# Designing a minibinder against a DUF2007 protein

The target was a DUF2007 domain-containing protein from Acidimicrobiales.

Target sequence: MGWFARRKAAGVEHEEHEEPVVIDLGLQKGFEVEYQVSRLHELGLEVFLLAQSENPRLGDLFPKHCRLYVPPADVPRVRAELEAVGLL

Starting minibinder: DDDDDDDEEDDRIRWAKKLLEKLLEVAPDGNWIAIYGYNVGGIRFEIRFDISPDEVRAYYNIIPTSPDADPELVEKYRKRIIKFIKDFIAKLLN

A model of the two together, with the target as the first chain:
Amino acid sequence: MGWFARRKAAGVEHEEHEEPVVIDLGLQKGFEVEYQVSRLHELGLEVFLLAQSENPRLGDLFPKHCRLYVPPADVPRVRAELEAVGLL
Amino acid sequence: DDDDDDDEEDDRIRWAKKLLEKLLEVAPDGNWIAIYGYNVGGIRFEIRFDISPDEVRAYYNIIPTSPDADPELVEKYRKRIIKFIKDFIAKLLN
Repeated sequence: MGWFARRKAAGVEHEEHEEPVVIDLGLQKGFEVEYQVSRLHELGLEVFLLAQSENPRLGDLFPKHCRLYVPPADVPRVRAELEAVGLL
Repeated sequence: DDDDDDDEEDDRIRWAKKLLEKLLEVAPDGNWIAIYGYNVGGIRFEIRFDISPDEVRAYYNIIPTSPDADPELVEKYRKRIIKFIKDFIAKLLN
């Protein structure tokens, strides 16, 4: 029930733009978030991670401001998975 | 060879491209890591960008998750991912 199903069925909504829902994870260790995002992808949840860092020289061990962009239909499942692993 | 764009078969790639382009509007400065992934046909596709004001690095990975993964599907998405990466970098550097 990701983006494909909505686009095809709701073609009459005038604006067929997917409006992603942002789940703000705050400052997280990028490695931990990347691991969990990979697991979400394995579950078929097509989330997009955006992680911002002030200092790229410190690499992936330095905390980053992490946001997930999530298809609206998948938000409940994604929140549940993140809560289960302590990222929410 | 076929110039029929109808088969871009990039609904997922097109979605990721639109999202990335929108996110660049809100994050023009600083250092970013962007990761998108999805599963289709027993194959997991992952795309990663490491973005800074002076440099963009892109990585992709194609991971068969089933022994029955269709090699034609793998190659089709590999080509689409490479094109997506090139188009995105060109737009970012514009």

Every structure and every effect on binding described here was predicted by computer, and none was measured.

Trial 1. L19S was predicted to impair binding. L19, in the binder's first helix, had rested against the target's P20, F48 and Y69, whereas serine reached only F48. A small polar side chain probably covered too little of this hydrophobic patch, and the leucine stayed.

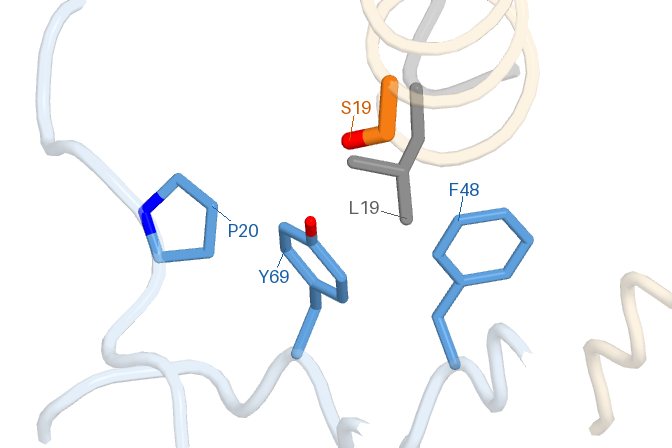
L19S beside the target's P20, F48 and Y69, with the old side chain in gray, the new one in orange and target residues in blue. Throughout, dashed lines are the polar contacts of just the one model drawn; the text counts only contacts that most of the models share.

Trial 2. With R48Y, the modelled interaction got weaker. R48, on the binder's second strand, had formed a salt bridge with the target's E34. Tyrosine only grazed that glutamate and had no positive charge to offer it, which likely explains the loss. The arginine was kept.

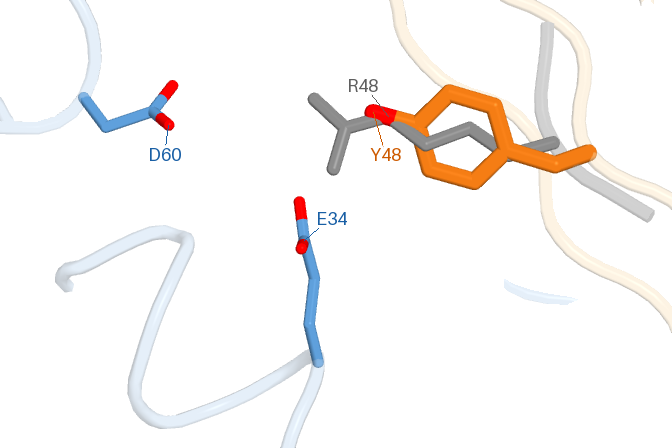
R48Y with the target's E34 and D60.

Trial 3. L23F left predicted affinity about the same. At this position in the binder's first helix, leucine and phenylalanine both lay against the target's L50. The site seemed to accept either hydrophobic side chain without rewarding the larger one, so the starting design remained the best so far.

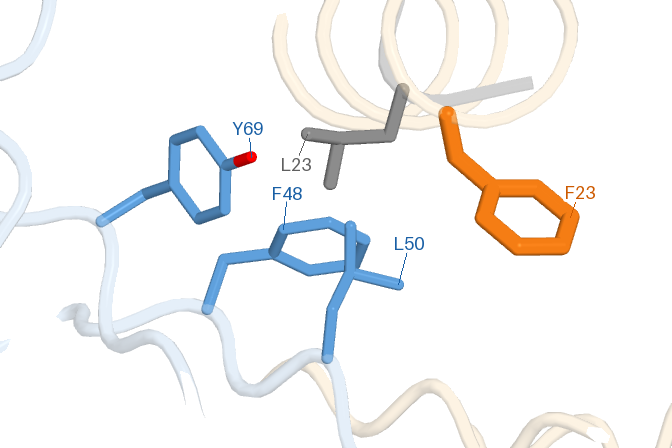
L23F with the target's F48, L50 and Y69.

Trial 4. The predicted effect of I35D was strongly negative. I35, on the binder's first strand, had contacted the target's E34 and L49 and shared backbone hydrogen bonding with L49. With aspartate, the model could not place the binder reliably. Aspartate is a poor strand former, and here it would also put a negative charge near a leucine and a glutamate. The mutation was dropped.

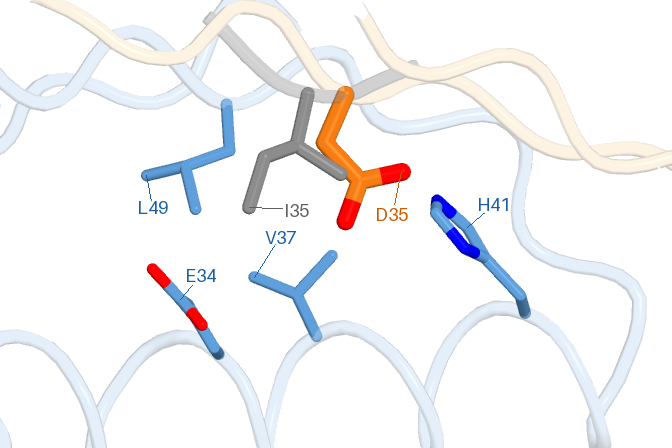
I35D with the target's E34, V37, H41 and L49.

Trial 5. Predicted affinity decreased with G37Y. The backbone of G37, on the binder's first strand, had hydrogen bonded to the target's H41. Tyrosine instead leaned on the target's V37 and H41, and the binder shifted, losing the hydrogen bond from its N39 to the H41 backbone and the contact between its R44 and the target's E42. Making room for a side chain apparently cost more than it gained.

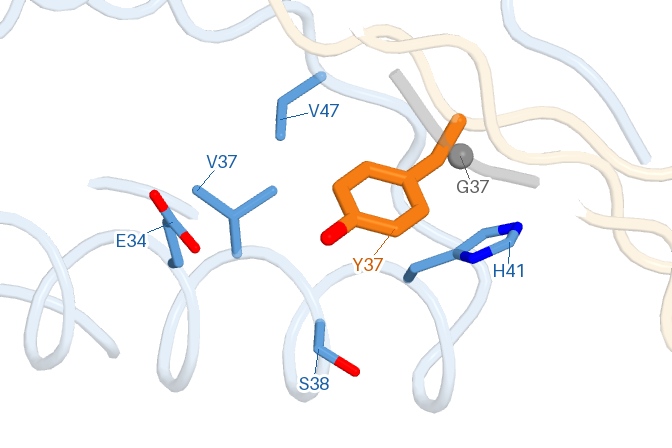
G37Y with the target's E34, V37, S38, H41 and V47.

Trial 6. G37H, at the same position, made the modelled interaction much weaker. No dependable binding arrangement emerged to compare with glycine's hydrogen bond to the target's H41. Crowding against the target's helix is plausible, though it does not explain why histidine fared worse than the larger tyrosine. Glycine was retained.

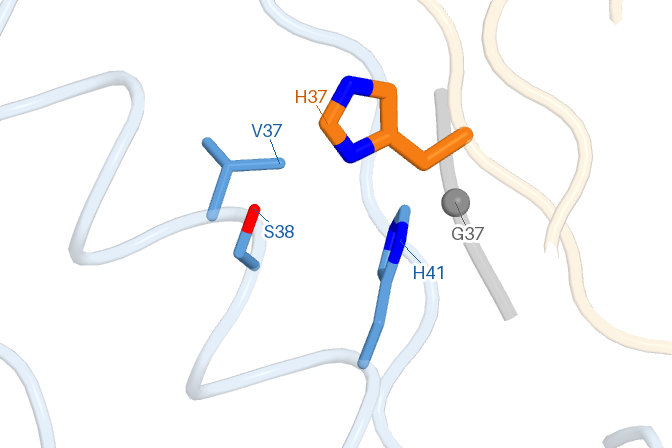
G37H with the target's V37, S38 and H41.

Trial 7. A16M was predicted to improve binding. A16, in the binder's first helix, had made no consistent contact with the target. Methionine just reached the target's F48, and the neighboring binder residue W15 gained a contact with the target's F4. The longer, flexible side chain may have filled out the hydrophobic surface around F48, although its direct contact was light. This became the best design so far.

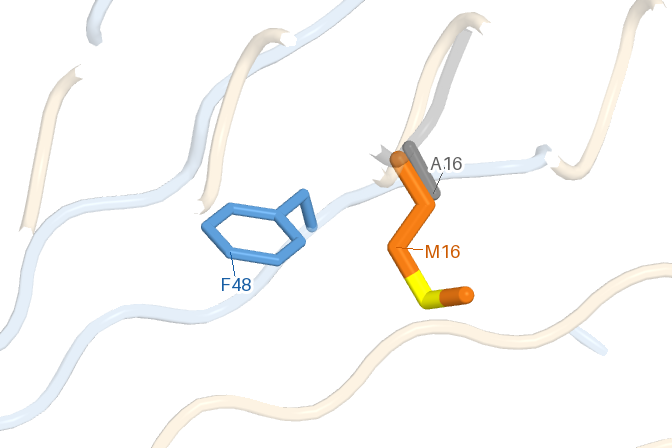
A16M with the target's F48.

Trial 8. On the design carrying M16, the predicted effect of G37V was strongly negative. Where glycine had hydrogen bonded to the target's H41, valine left the model without a trustworthy placement for the binder. Valine normally suits a strand, so a shortage of space beside H41 seemed the likelier problem. It was not adopted.

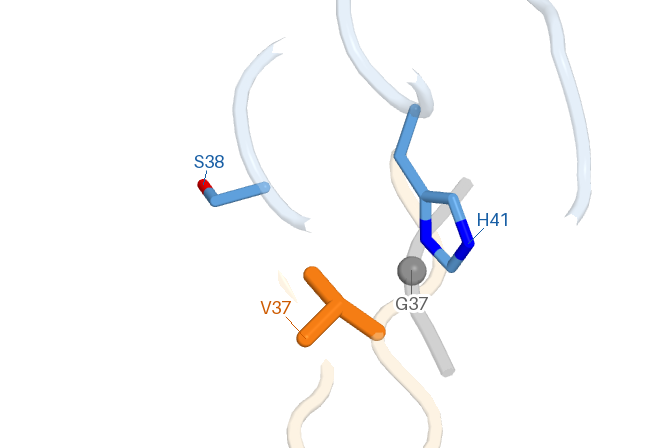
G37V with the target's S38 and H41.

Trial 9. L19G/L20E/L23V sharply decreased predicted affinity. These leucines in the binder's first helix had covered a hydrophobic surface on the target, with L19 against F48 and Y69, L20 against F48, and L23 against L50. The variant had no convincing bound position. It removed nonpolar bulk, added a charge and put a glycine in a helix, any of which could have contributed. All three mutations were discarded.

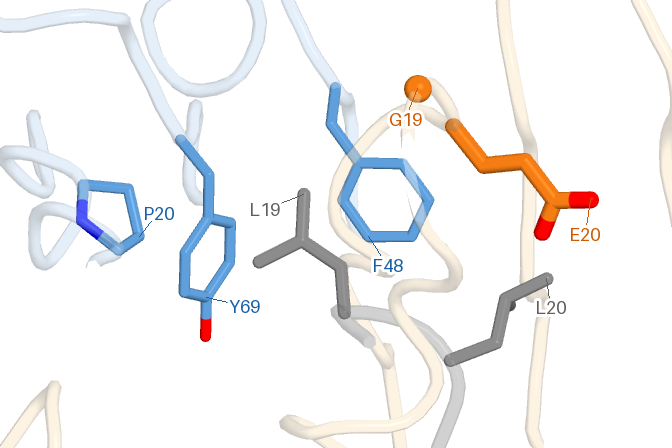
L19G and L20E with the target's P20, F48 and Y69, the variant laid onto the earlier design's pose.

Trial 10. The modelled interaction got stronger with L19I. Isoleucine contacted the target's F48 and Y69 just as leucine had, so the visible differences lay elsewhere. The binder's W15 gained a contact with Y69 and its Y36 a hydrogen bond to the target's W3, while its N39 lost the bond to the H41 backbone and its D11 came near the like-charged target E15. Unlike serine, isoleucine kept the site hydrophobic, and its shape may have helped W15 settle. It joined M16 in the best design so far.

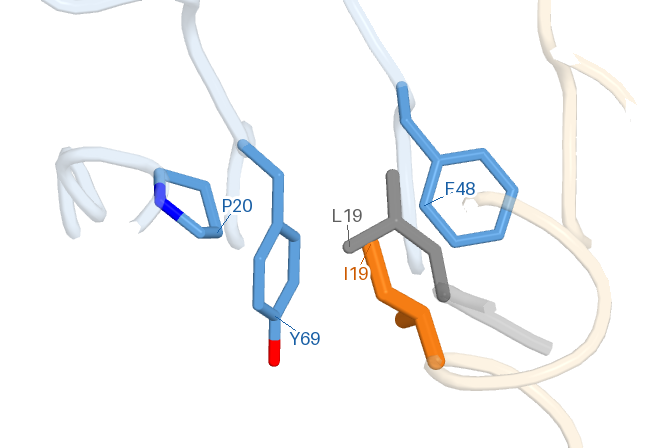
L19I with the target's P20, F48 and Y69.

Trial 11. R12K/R14S/I33L had a positive predicted effect. In the binder's first helix, K12 preserved the salt bridge to the target's E46, and position 14 had no regular target contact before or after. On the first strand, L33 kept the backbone pairing with the target's A51, but its contact moved from the target's K64 to E34. The binder's W15 also reached the target's V70 and P71, while its Y36 lost the hydrogen bond to W3. No single mutation could be credited, and all three were carried forward.

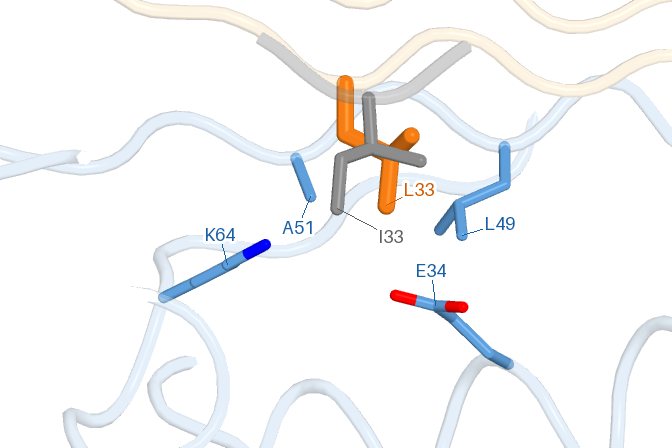
I33L with the target's E34, L49, A51 and K64.

Trial 12. G37V, now on this updated design, was predicted to impair binding. Valine sat against the target's H41 in place of glycine's backbone hydrogen bond. The binder's R44 lost its contacts with the target's H41 and E42, and its W32 lost the target's A51. The penalty was milder than in trial 8, but it again suggested that a side chain here disturbed the close fit. Glycine stayed.

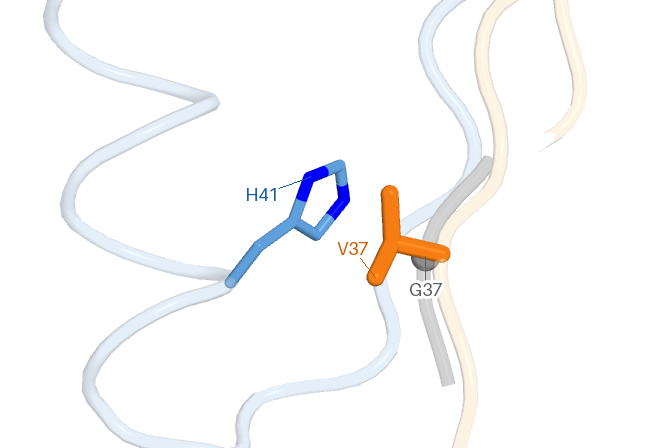
G37V with the target's H41.

Trial 13. Y36I decreased predicted affinity. Y36, on the binder's first strand, had stretched across the target's E46, V47 and F48, while isoleucine met only F48. The binder's W15 also traded the target's V70 for H17. The broad aromatic ring probably covered this stretch better than a shorter branched side chain could, and it was kept.

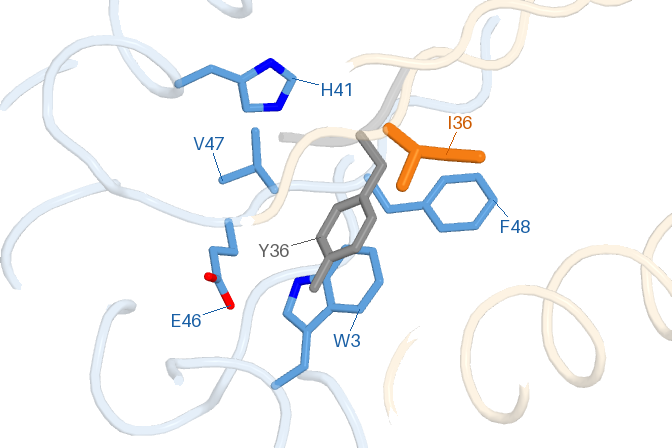
Y36I with the target's W3, H41, E46, V47 and F48.

Trial 14. With V40K, the modelled interaction became far weaker. V40, on the binder's first strand, had no lasting target contact, and lysine only brushed the target's G44 and E46. The binder's Y36 and N39 gained hydrogen bonds, but its W32, Y36 and Y38 lost contact with the target's A51, V47 and E46, respectively. These exchanges do not readily explain so large a drop. Valine may have been supporting the strand's shape, and it stayed in place.

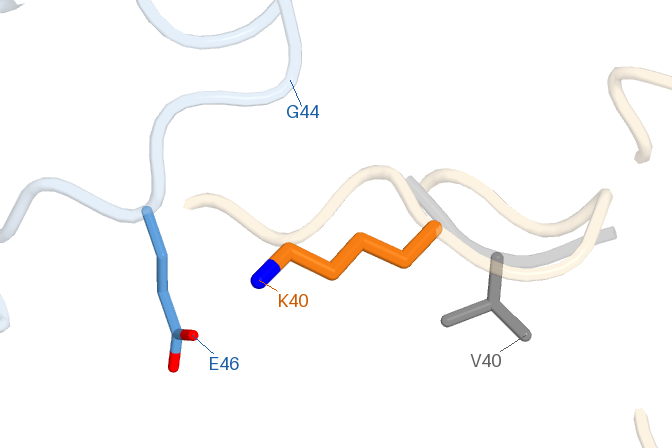
V40K with the target's G44 and E46.

Trial 15. N31A was predicted to leave binding essentially unchanged. On the binder's first strand, alanine kept both the backbone pairing with the target's S53 and the contact with its P56. Despite some reshuffling of contacts elsewhere, the position seemed to work mainly through its backbone. The best design so far kept N31.

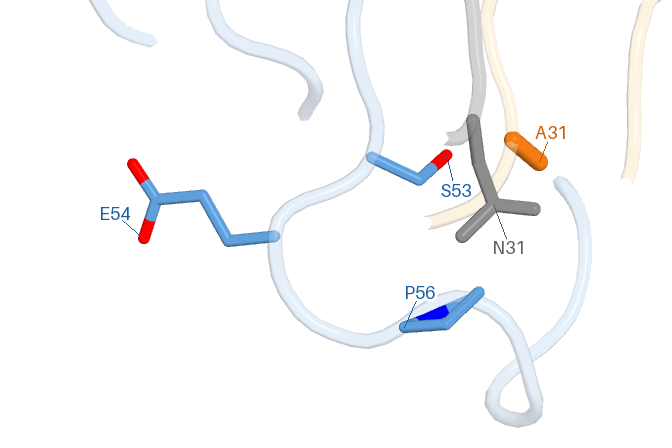
N31A with the target's S53, E54 and P56.

Trial 16. Predicted affinity fell steeply with W15Q. W15, in the binder's first helix, had hydrogen bonded to the backbone of the target's E18 and nestled among its P20, F48, Y69, V70 and P71. Glutamine made only glancing contact with the target's E18 and E46. It can donate hydrogen bonds too, but presumably could not replace the large nonpolar face of the indole ring. Tryptophan was retained.

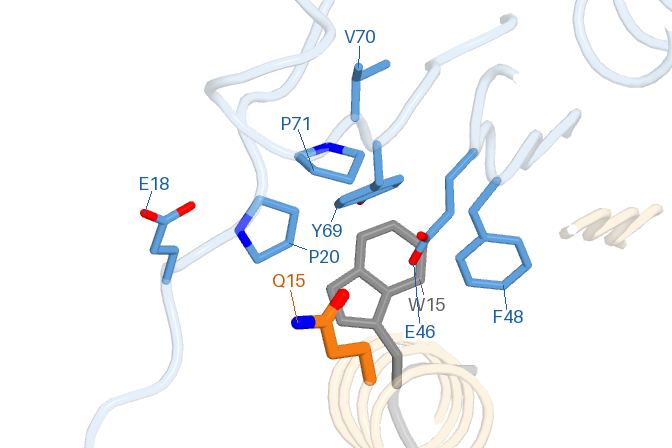
W15Q with the target's E18, P20, E46, F48, Y69, V70 and P71.

Trial 17. A34E/Y36I/N39T, all on the binder's first strand, was predicted to impair binding severely. A34 had faced the target's F48, Y36 had covered E46 through F48, and N39 had a backbone hydrogen bond to E46. In the variant, the strand slipped by one residue, so that the binder's E34 paired with the target's A51 and its I36 with L49. The new glutamate formed a salt bridge with the target's K64 but also lay near the target's own E34. T39 only skimmed E46 and F48, and the binder's K12 lost its salt bridge. Y36I had been unfavorable alone, but the slip could not be assigned to one mutation. None was kept.

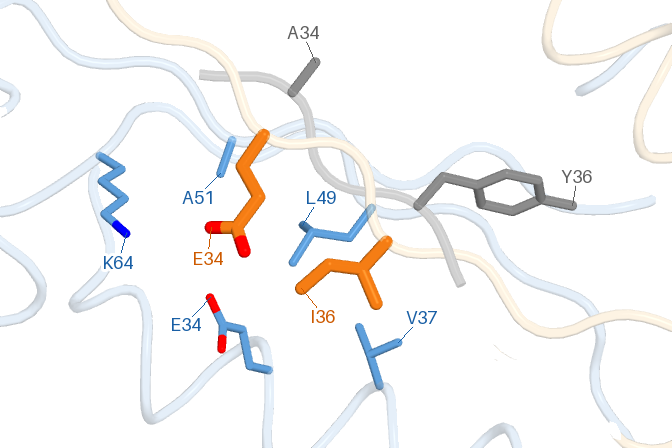
Y36I and A34E with the target's E34, V37, L49, A51 and K64, the old binder laid onto the new pose.

Trial 18. The predicted effect of S14Y was roughly neutral. S14, in the binder's first helix, had no persistent target contact, whereas tyrosine reached the target's R6 and H17. Next door, the binder's W15 gained the target's E19 but lost F48, Y69 and V70. Gains and losses may have cancelled, and serine remained.

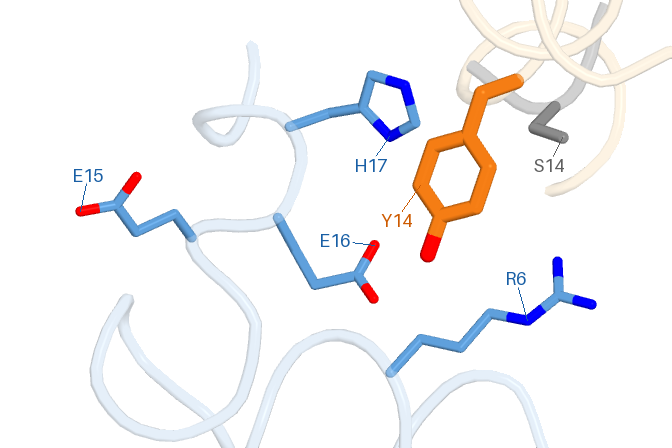
S14Y with the target's R6, E15, E16 and H17.

Trial 19. N39L greatly weakened the modelled interaction. N39, on the binder's first strand, had a backbone hydrogen bond to the target's E46, while leucine lay against F48 in a shifted complex. The binder's W32 took up backbone pairing with the target's S53 and lost L50, its K12 lost the salt bridge to E46, and its W15 lost Y69. Both variants that replaced N39 shifted, suggesting that asparagine helped hold the strand in register. The mutation was rejected.

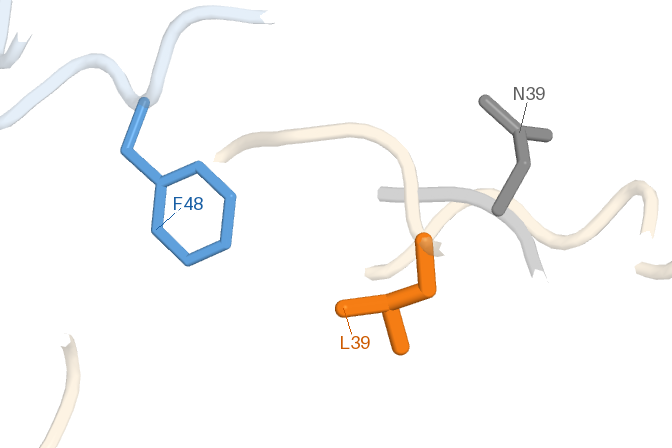
N39L with the target's F48, the old binder laid onto the new pose.

The best design overall came from trial 11 and carried R12K/R14S/A16M/L19I/I33L. It was predicted to bind far better than the starting design, with a confidently modelled interface.

Final minibinder: DDDDDDDEEDDKISWMKKILEKLLEVAPDGNWLAIYGYNVGGIRFEIRFDISPDEVRAYYNIIPTSPDADPELVEKYRKRIIKFIKDFIAKLLN

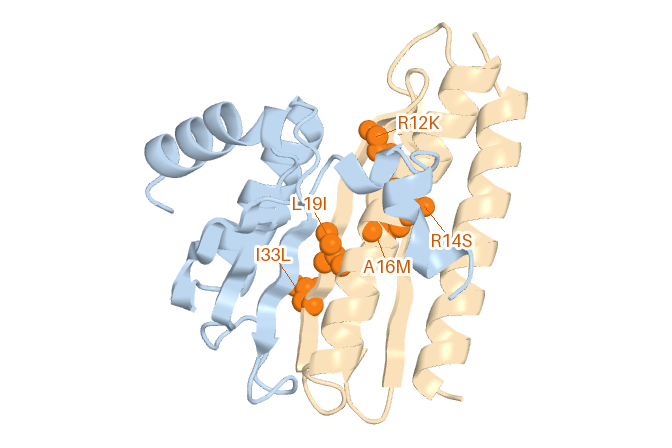
The whole final complex, with the target in pale blue, the binder in pale orange and side chains that differ from the start as orange spheres.

For this target, the predictions favor a binder strand that pairs with the target's L49, A51 and S53 through binder positions 35, 33 and 31. Along it, they favor hydrophobic isoleucine at 35, a broad aromatic tyrosine at 36, glycine at 37 beside the target's H41, asparagine at 39 and valine at 40. Position 31 accepts asparagine or alanine.

They also favor a hydrophobic helix face over the target's F48, L50 and Y69, with tryptophan at binder position 15, methionine at 16, isoleucine at 19 and leucine or phenylalanine at 23. The best design also keeps L20 on this face, R48 opposite the target's E34, and K12 opposite its E46, though only the arginine was tested alone.

The changes the predictions advise against are serine at 19, glutamine at 15, aspartate at 35, lysine at 40, a bulky replacement for G37, loss of the charge at 48, and substitutions that move the strand out of register. Extra contacts did not help when they came at the expense of this arrangement.